An arginine on one of the target's helices stands out at this site: the starting binder meets it with an aromatic ring, a salt bridge and backbone hydrogen bonds. The target is a DUF1999 domain-containing protein, and the design is a 79-residue minibinder. All structures and outcomes here are computed, with no experimental check.

Target: MTDSTPAAAYRLLLPDDYAALAELDLAAQHELDPGFGGLPEREREGRLSTSLGALKFYERTDHSFVAVRDGAVAGMVLAQSVWQGDKPIVLVRTLLTDPALPEALRAEVYSGLLRALFKSAYDTAVYEVHFVPHRRWPLAADLGDVRRLGDYGVRYLGSREETALPG

Starting binder: GRRRLILKLELYFRFRTSDGEVIRAKVEVEVYDEDGRDFYYITIADEKLKDPEDRELLEEGVRHILKTFDPGVLEVIRR

Here is the predicted structure of the unmutated complex.
Amino acid sequence: MTDSTPAAAYRLLLPDDYAALAELDLAAQHELDPGFGGLPEREREGRLSTSLGALKFYERTDHSFVAVRDGAVAGMVLAQSVWQGDKPIVLVRTLLTDPALPEALRAEVYSGLLRALFKSAYDTAVYEVHFVPHRRWPLAADLGDVRRLGDYGVRYLGSREETALPG
Amino acid sequence: GRRRLILKLELYFRFRTSDGEVIRAKVEVEVYDEDGRDFYYITIADEKLKDPEDRELLEEGVRHILKTFDPGVLEVIRR
Repeated sequence: MTDSTPAAAYRLLLPDDYAALAELDLAAQHELDPGFGGLPEREREGRLSTSLGALKFYERTDHSFVAVRDGAVAGMVLAQSVWQGDKPIVLVRTLLTDPALPEALRAEVYSGLLRALFKSAYDTAVYEVHFVPHRRWPLAADLGDVRRLGDYGVRYLGSREETALPG
Repeated sequence: GRRRLILKLELYFRFRTSDGEVIRAKVEVEVYDEDGRDFYYITIADEKLKDPEDRELLEEGVRHILKTFDPGVLEVIRR
């Protein structure tokens, strides 16, 4: 009675993936917010990570990975190295798994994407990867401990730019 | 109203150019105030980025990252 589902393969993001990644992002947004489809177009676009320009950028960071299972995209991680001074980090922008997959397989893909990313960061002498841990899926034991630093926050330094709106 | 510089940040990003070279691309982010409105300017001044497409991709990527923190401001700039 063992599950015969093939294991996912993990590799760097390629241009041939772009359409499938955009579809994955849309599916994930619908899962996160059932009302997503009713939002104004600007708001929908603002929630997506997979505009063509964004995907082309993440292809050039060499820290973004796709999980492929049975010929189809099962998940992605979009990340980049950033420096301020001499201590770089890899910052994860997006980490998604296919909502159509069984929960156990989604957890496996989540850990597999992070495994590929942690190796990529280490191979480029970056020893900190910053990401939002999934609430339900712990990392596989071989990936070590994750320290939770707290909530992700923003501080506004002023008002938004408005050249065409009433002043 | 005149724009007044509030903040300037200097960041470096790992980026592979169209020629295949991996660089630490220098990105400056400037925030200005004008009549209570903020402007975010992203300047790609790295001399290794000679291809205009490379500069555009890096700018778009940085803009995308920054919209995670303040999407309303960045989206207004793009309209």

That arginine is the target's Arg60. The binder's first strand runs past it and pairs with the target's strand at Ser81 and Trp83, while its first helix lies across the target's Phe57 and reaches Arg93. Each trial edits the baseline, the best binder so far.

Problem: What happens on changing arginine 16 to proline in the first strand and phenylalanine 39 to tyrosine in the third?

Solution: Predicted affinity falls sharply. The binder's Arg16 forms salt bridges with the target's Glu59 and Asp62 and pairs with the backbone of Arg60. Proline, lacking both charge and a backbone NH, loses the bridges and the pairing. Position 39 also loses the target's Thr163 and the binder shifts, so either edit may contribute.

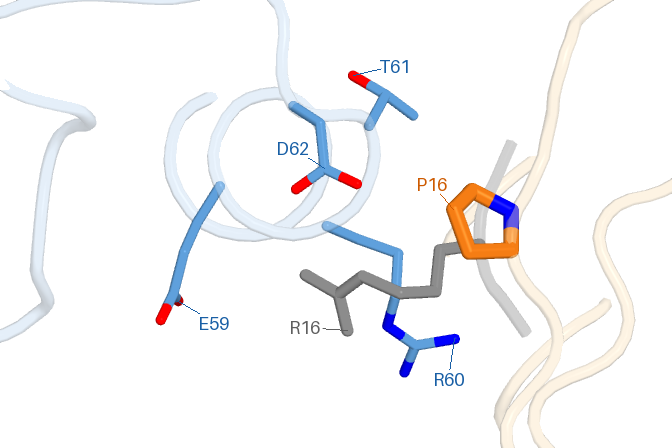
Arginine 16 to proline near Glu59, Arg60 and Asp62, with the old side chain gray, the new one orange and target residues blue. Here and below, any dashes link polar atoms that lie close in one sampled model; the discussion ignores those that don't recur across predictions.

Problem: How does the first strand take glutamate 10 to aspartate and phenylalanine 15 to methionine?

Solution: The pair is computed to be unfavorable. The binder's Phe15 rests against the target's Phe57 and Arg60, whereas methionine only grazes Arg60, and the binder moves. Position 10 stays marginal either way, so the likelier cause is losing a flat ring suited to aromatic and arginine neighbors.

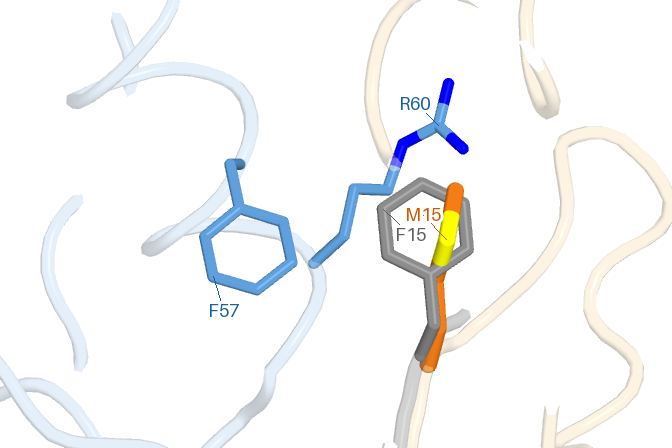
Phenylalanine 15 to methionine, with the target's Phe57 and Arg60.

Problem: What about phenylalanine 13 to valine in the first strand, with threonine 68 to lysine in the first helix?

Solution: Predicted affinity rises, and both edits enter the baseline. As the binder resettles, position 13 trades the target's Gln80 and Val82 for Phe57. Lys68 hydrogen bonds to the backbone of the target's Arg93, despite their like charges, and its own backbone bonds to Tyr152. Either edit could account for the gain.

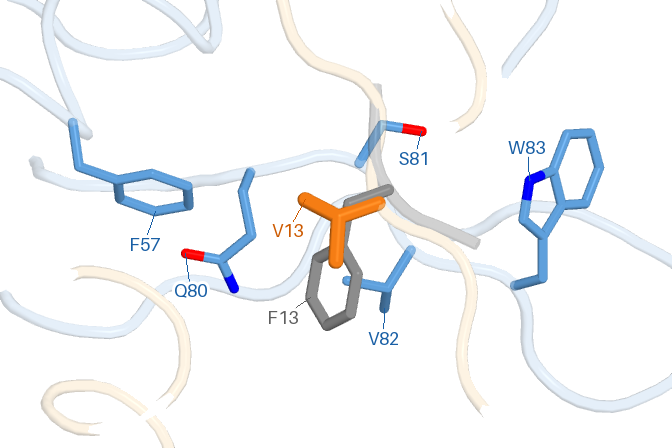
Phenylalanine 13 to valine, with the target's Phe57, Gln80 and Val82.

Problem: Suppose we change valine 13 to asparagine, plus leucine 57 to glutamine and lysine 68 to tyrosine in the first helix?

Solution: This is computed to be highly unfavorable, and the binder can no longer be placed reliably. Its Val13 and Leu57 both touch the target's Phe57 in the baseline. Polar amides plausibly suit that greasy surface poorly, though the tyrosine may also matter.

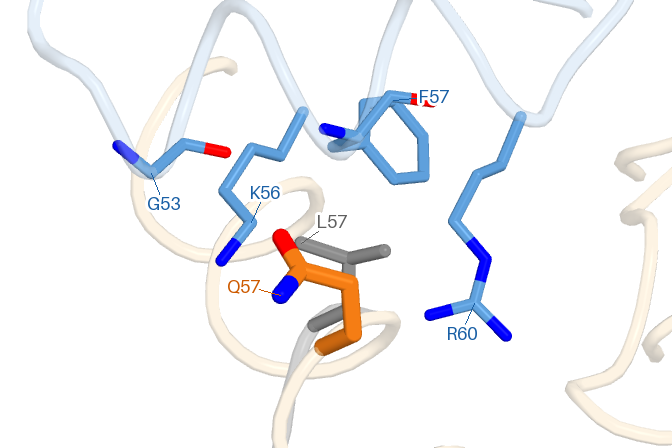
Leucine 57 to glutamine, with the target's Gly53, Lys56, Phe57 and Arg60.

Problem: What follows from arginine 16 to isoleucine, with phenylalanine 69 to glutamine in the loop after the first helix?

Solution: Predicted affinity drops steeply, leaving no trustworthy arrangement to inspect. Isoleucine cannot form salt bridges with the target's Glu59 and Asp62, and glutamine puts a polar group where a ring meets the target's Leu91. Their effects cannot be separated.

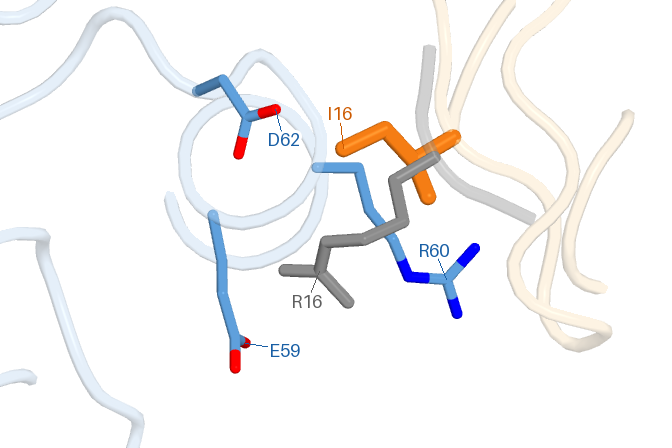
Arginine 16 to isoleucine, with the target's Glu59, Arg60 and Asp62.

Problem: How do arginine 16 to tyrosine, leucine 57 to isoleucine and lysine 68 to phenylalanine fare together?

Solution: They are computed to be strongly unfavorable. Tyr16 keeps the backbone pairing with the target's Arg60 and hydrogen bonds to Asp62, but forms no salt bridge. Ile57 touches less of the target's helix, and Phe68 loses the hydrogen bonds to its Arg93 and Tyr152. The binder's Arg14 gains a bridge to the target's Asp62 but stops pairing with Ser81.

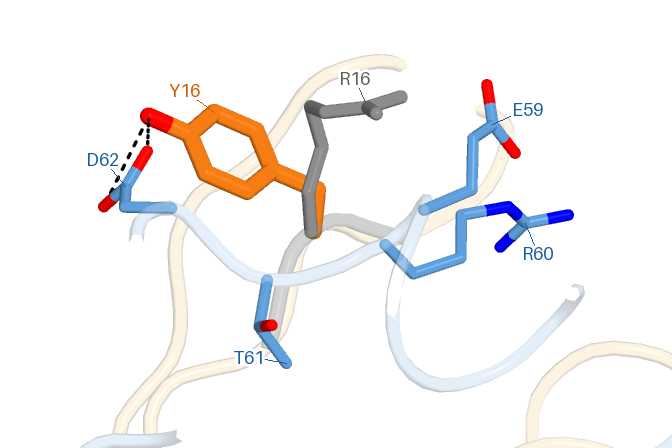
Arginine 16 to tyrosine, with the target's Glu59, Arg60, Thr61 and Asp62.

Problem: What comes of arginine 14 to glycine in the first strand and arginine 79 to glutamine at the chain's end?

Solution: The result is computed to be favorable and becomes the baseline. Gly14 gives up side-chain contact with the target's Ser81 and Thr124, but keeps the strand pairing and adds a backbone hydrogen bond to Ser81. The binder's Ile77 also reaches the target's Gln84. Removing bulk may let the strands fit better, although position 79, which has no lasting contact, could help indirectly.

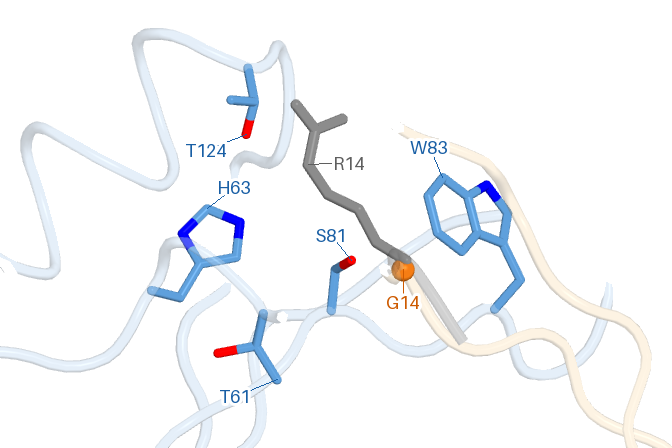
Arginine 14 to glycine, with the target's Ser81, Trp83 and Thr124.

Problem: And lysine 68 to serine, with arginine 78 to asparagine in the second helix?

Solution: Predicted affinity falls. Ser68 still touches the target's Arg93 but loses the bond to its backbone, and Asn78 lets go of the target's Gln84. The binder shifts, and its Ile77 leaves Gln84 too, so the cost may lie at the chain's end.

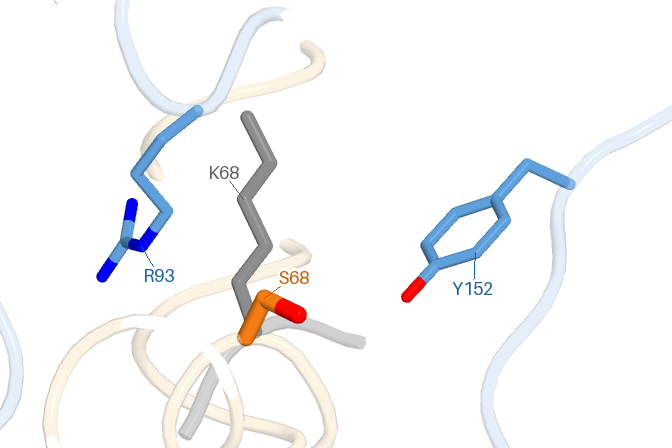
Lysine 68 to serine, with the target's Arg93 and Tyr152.

Problem: What if we change tyrosine 12 to arginine in the first strand and aspartate 54 to glutamine in the first helix?

Solution: A large fall in affinity is predicted, with no dependable docking. In the baseline, Tyr12 lies against the target's Trp83 and Asp54 forms a salt bridge with its Arg60. The edits remove an aromatic partner and a complementary charge, and either could be responsible.

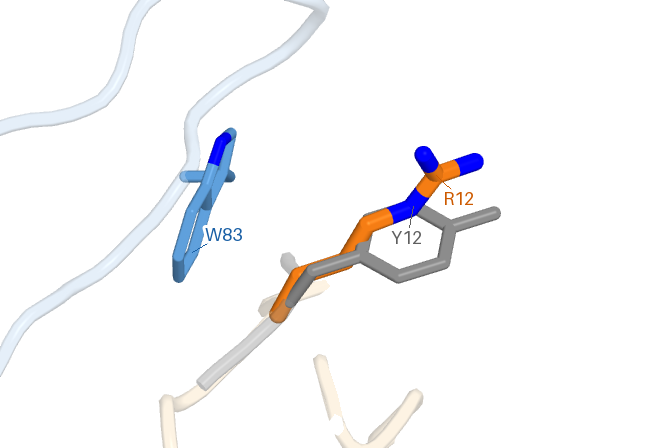
Tyrosine 12 to arginine, with the target's Trp83.

Problem: How does the first helix respond to glutamate 60 to arginine and arginine 63 to leucine?

Solution: The edits are computed to be unfavorable. The binder's Glu60 touches the target's Gly53, and its replacement makes no lasting contact, nor does position 63 in either form. Positive charge may be unwelcome near the target's Lys56, but the contacts explain little.

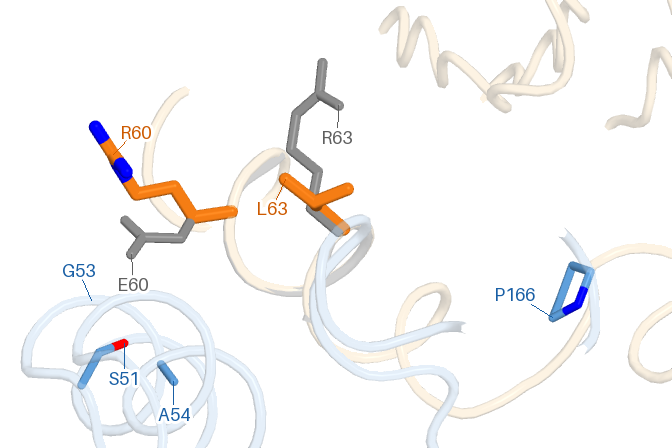
Glutamate 60 to arginine and arginine 63 to leucine, with the target's Ser51, Gly53 and Ala54.

Problem: What about arginine 37 to tyrosine in the third strand, with histidine 64 to asparagine and lysine 67 to asparagine in the first helix?

Solution: Predicted affinity rises, and all three edits are carried forward. Tyr37 exchanges a salt bridge with the target's Glu162 for packing and a hydrogen bond with Arg160. Asn64 keeps histidine's bonds to the target's Ser49 and Tyr58 and adds one to Arg93, while Asn67 bonds to the backbone of Gly46. Neutral hydrogen-bonding groups seem to suit these arginine-flanked spots, though no edit is isolated.

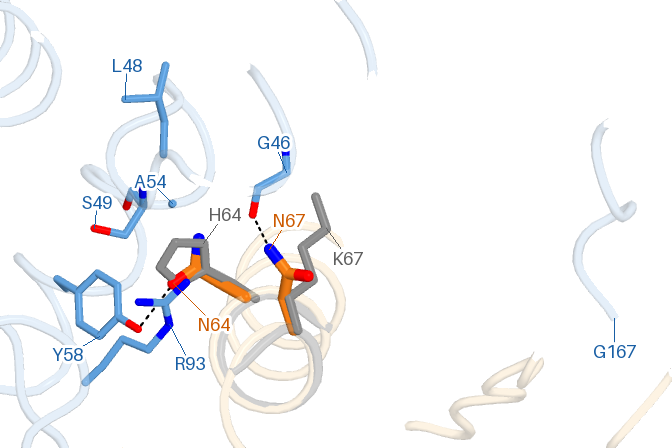
Histidine 64 to asparagine and lysine 67 to asparagine, with the target's Gly46, Ser49, Tyr58 and Arg93.

Problem: What do lysine 68 to glycine and phenylalanine 69 to leucine do?

Solution: Predicted affinity is essentially unchanged, and the baseline stays. Gly68 only brushes the target's Arg93, Leu69 keeps Leu91, both lose Tyr152, and the binder shifts. The contacts do not explain this tolerance, which suggests that Lys68 is not essential here.

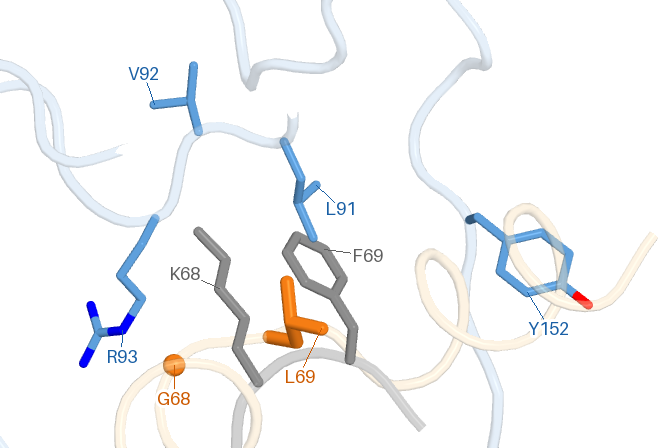
Lysine 68 to glycine and phenylalanine 69 to leucine, with the target's Leu91, Arg93 and Tyr152.

Problem: How about aspartate 35 to glutamate in a loop, with aspartate 54 to proline?

Solution: The combination is computed to be very unfavorable, and the binder's placement becomes uncertain. Its Asp35 only skims the target's Arg160, and glutamate keeps the charge. Proline is the likelier cause, since it removes the salt bridge to the target's Arg60 and can distort a helix.

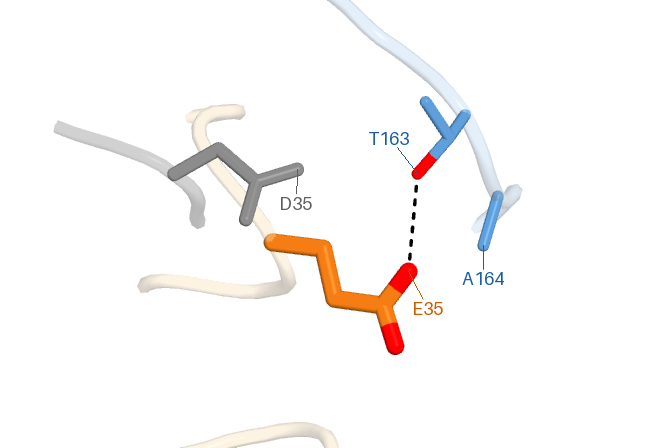
Aspartate 35 to glutamate, with the target's Thr163 and Ala164.

Problem: What is the effect of valine 22 to arginine in the second strand and glutamate 75 to alanine in the second helix?

Solution: The pair is computed to be about neutral and is not kept. Arg22 gains a salt bridge with the target's Asp62, while position 75 loses its backbone bond to Gln84. These may cancel, or an exposed salt bridge may simply add little.

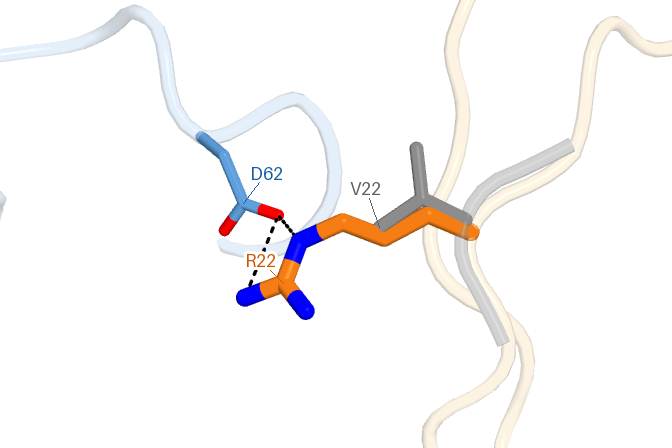
Valine 22 to arginine, with the target's Asp62.

Problem: What happens with arginine 16 to tyrosine, now alongside glutamate 53 to arginine in the first helix and isoleucine 77 to leucine in the second?

Solution: Predicted affinity falls a long way. Tyr16 again lacks the salt bridges to the target's Glu59 and Asp62. Arg53 loses a faint contact with the target's Lys56, and Leu77 only grazes its His130. Every replacement of Arg16 accompanies a large predicted loss, which implicates it, though it is never edited alone.

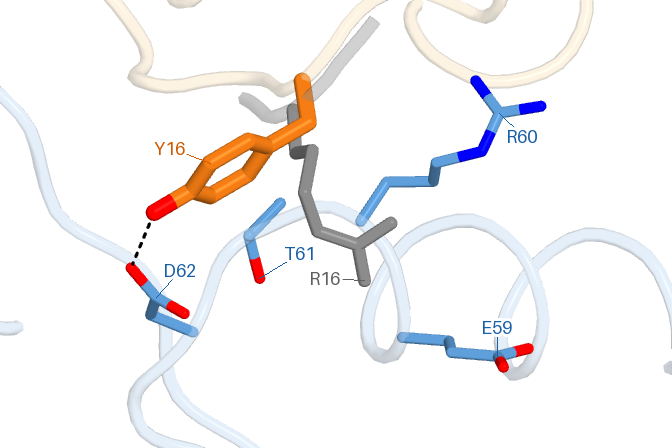
Arginine 16 to tyrosine, with the target's Glu59, Arg60 and Asp62.

Problem: What about arginine 3 to valine in the opening loop and tyrosine 12 to isoleucine?

Solution: This is computed to be unfavorable. Val3 drops a marginal contact with the target's Pro166. Ile12 keeps both backbone pairing and side-chain contact with the target's Trp83, but the binder's Leu11 and Tyr37 lose their packing. A flat ring may seat the strand better against tryptophan.

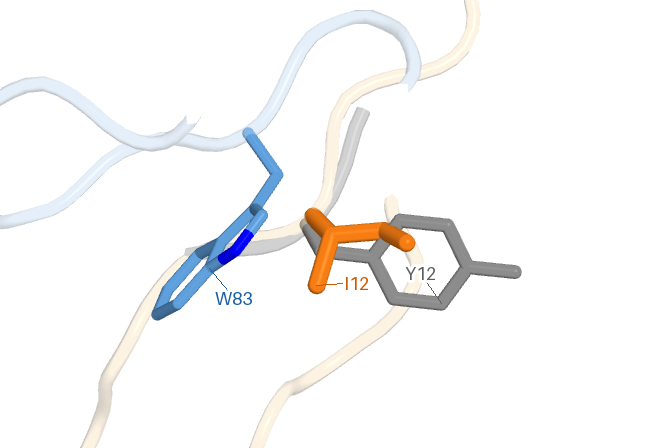
Tyrosine 12 to isoleucine, with the target's Trp83.

The best design is the baseline carrying Val13, Gly14, Tyr37, Asn64, Asn67, Lys68 and Gln79. Its predicted affinity is far above the starting binder's, and its interface is modelled with confidence.

Final binder: GRRRLILKLELYVGFRTSDGEVIRAKVEVEVYDEDGYDFYYITIADEKLKDPEDRELLEEGVRNILNKFDPGVLEVIRQ

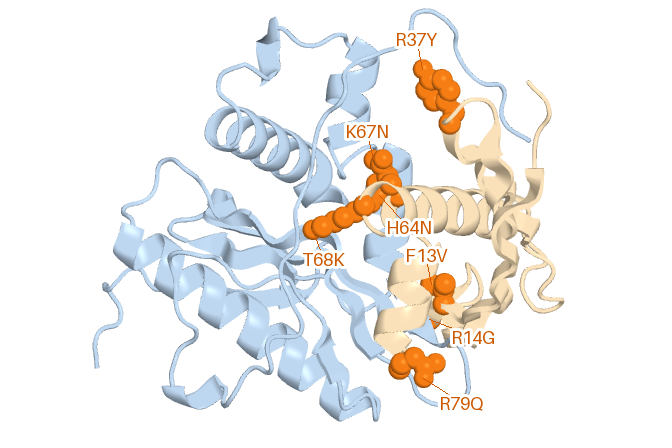
The final complex, with the target pale blue, the binder pale orange and side chains that differ from the start as orange spheres.

Bearing in mind that every trial combines edits, the predictions favor a binder strand paired with the target's Ser81 and Trp83, with aromatic rings at binder positions 12 and 15 and glycine at 14. They favor the binder's Arg16 facing the target's Glu59 and Asp62, and its Asp54 facing Arg60. Around the target's Phe57 and neighboring helix residues, they favor nonpolar side chains at binder positions 13, 57 and 65. Asparagines at 64 and 67 and tyrosine at 37 supply neutral hydrogen bonds, while 68 and 69 allow some latitude. The changes to avoid, on these predictions, are removing the charge at 16 or 54, putting proline at either, making the nonpolar patch polar, and placing arginine at binder position 60.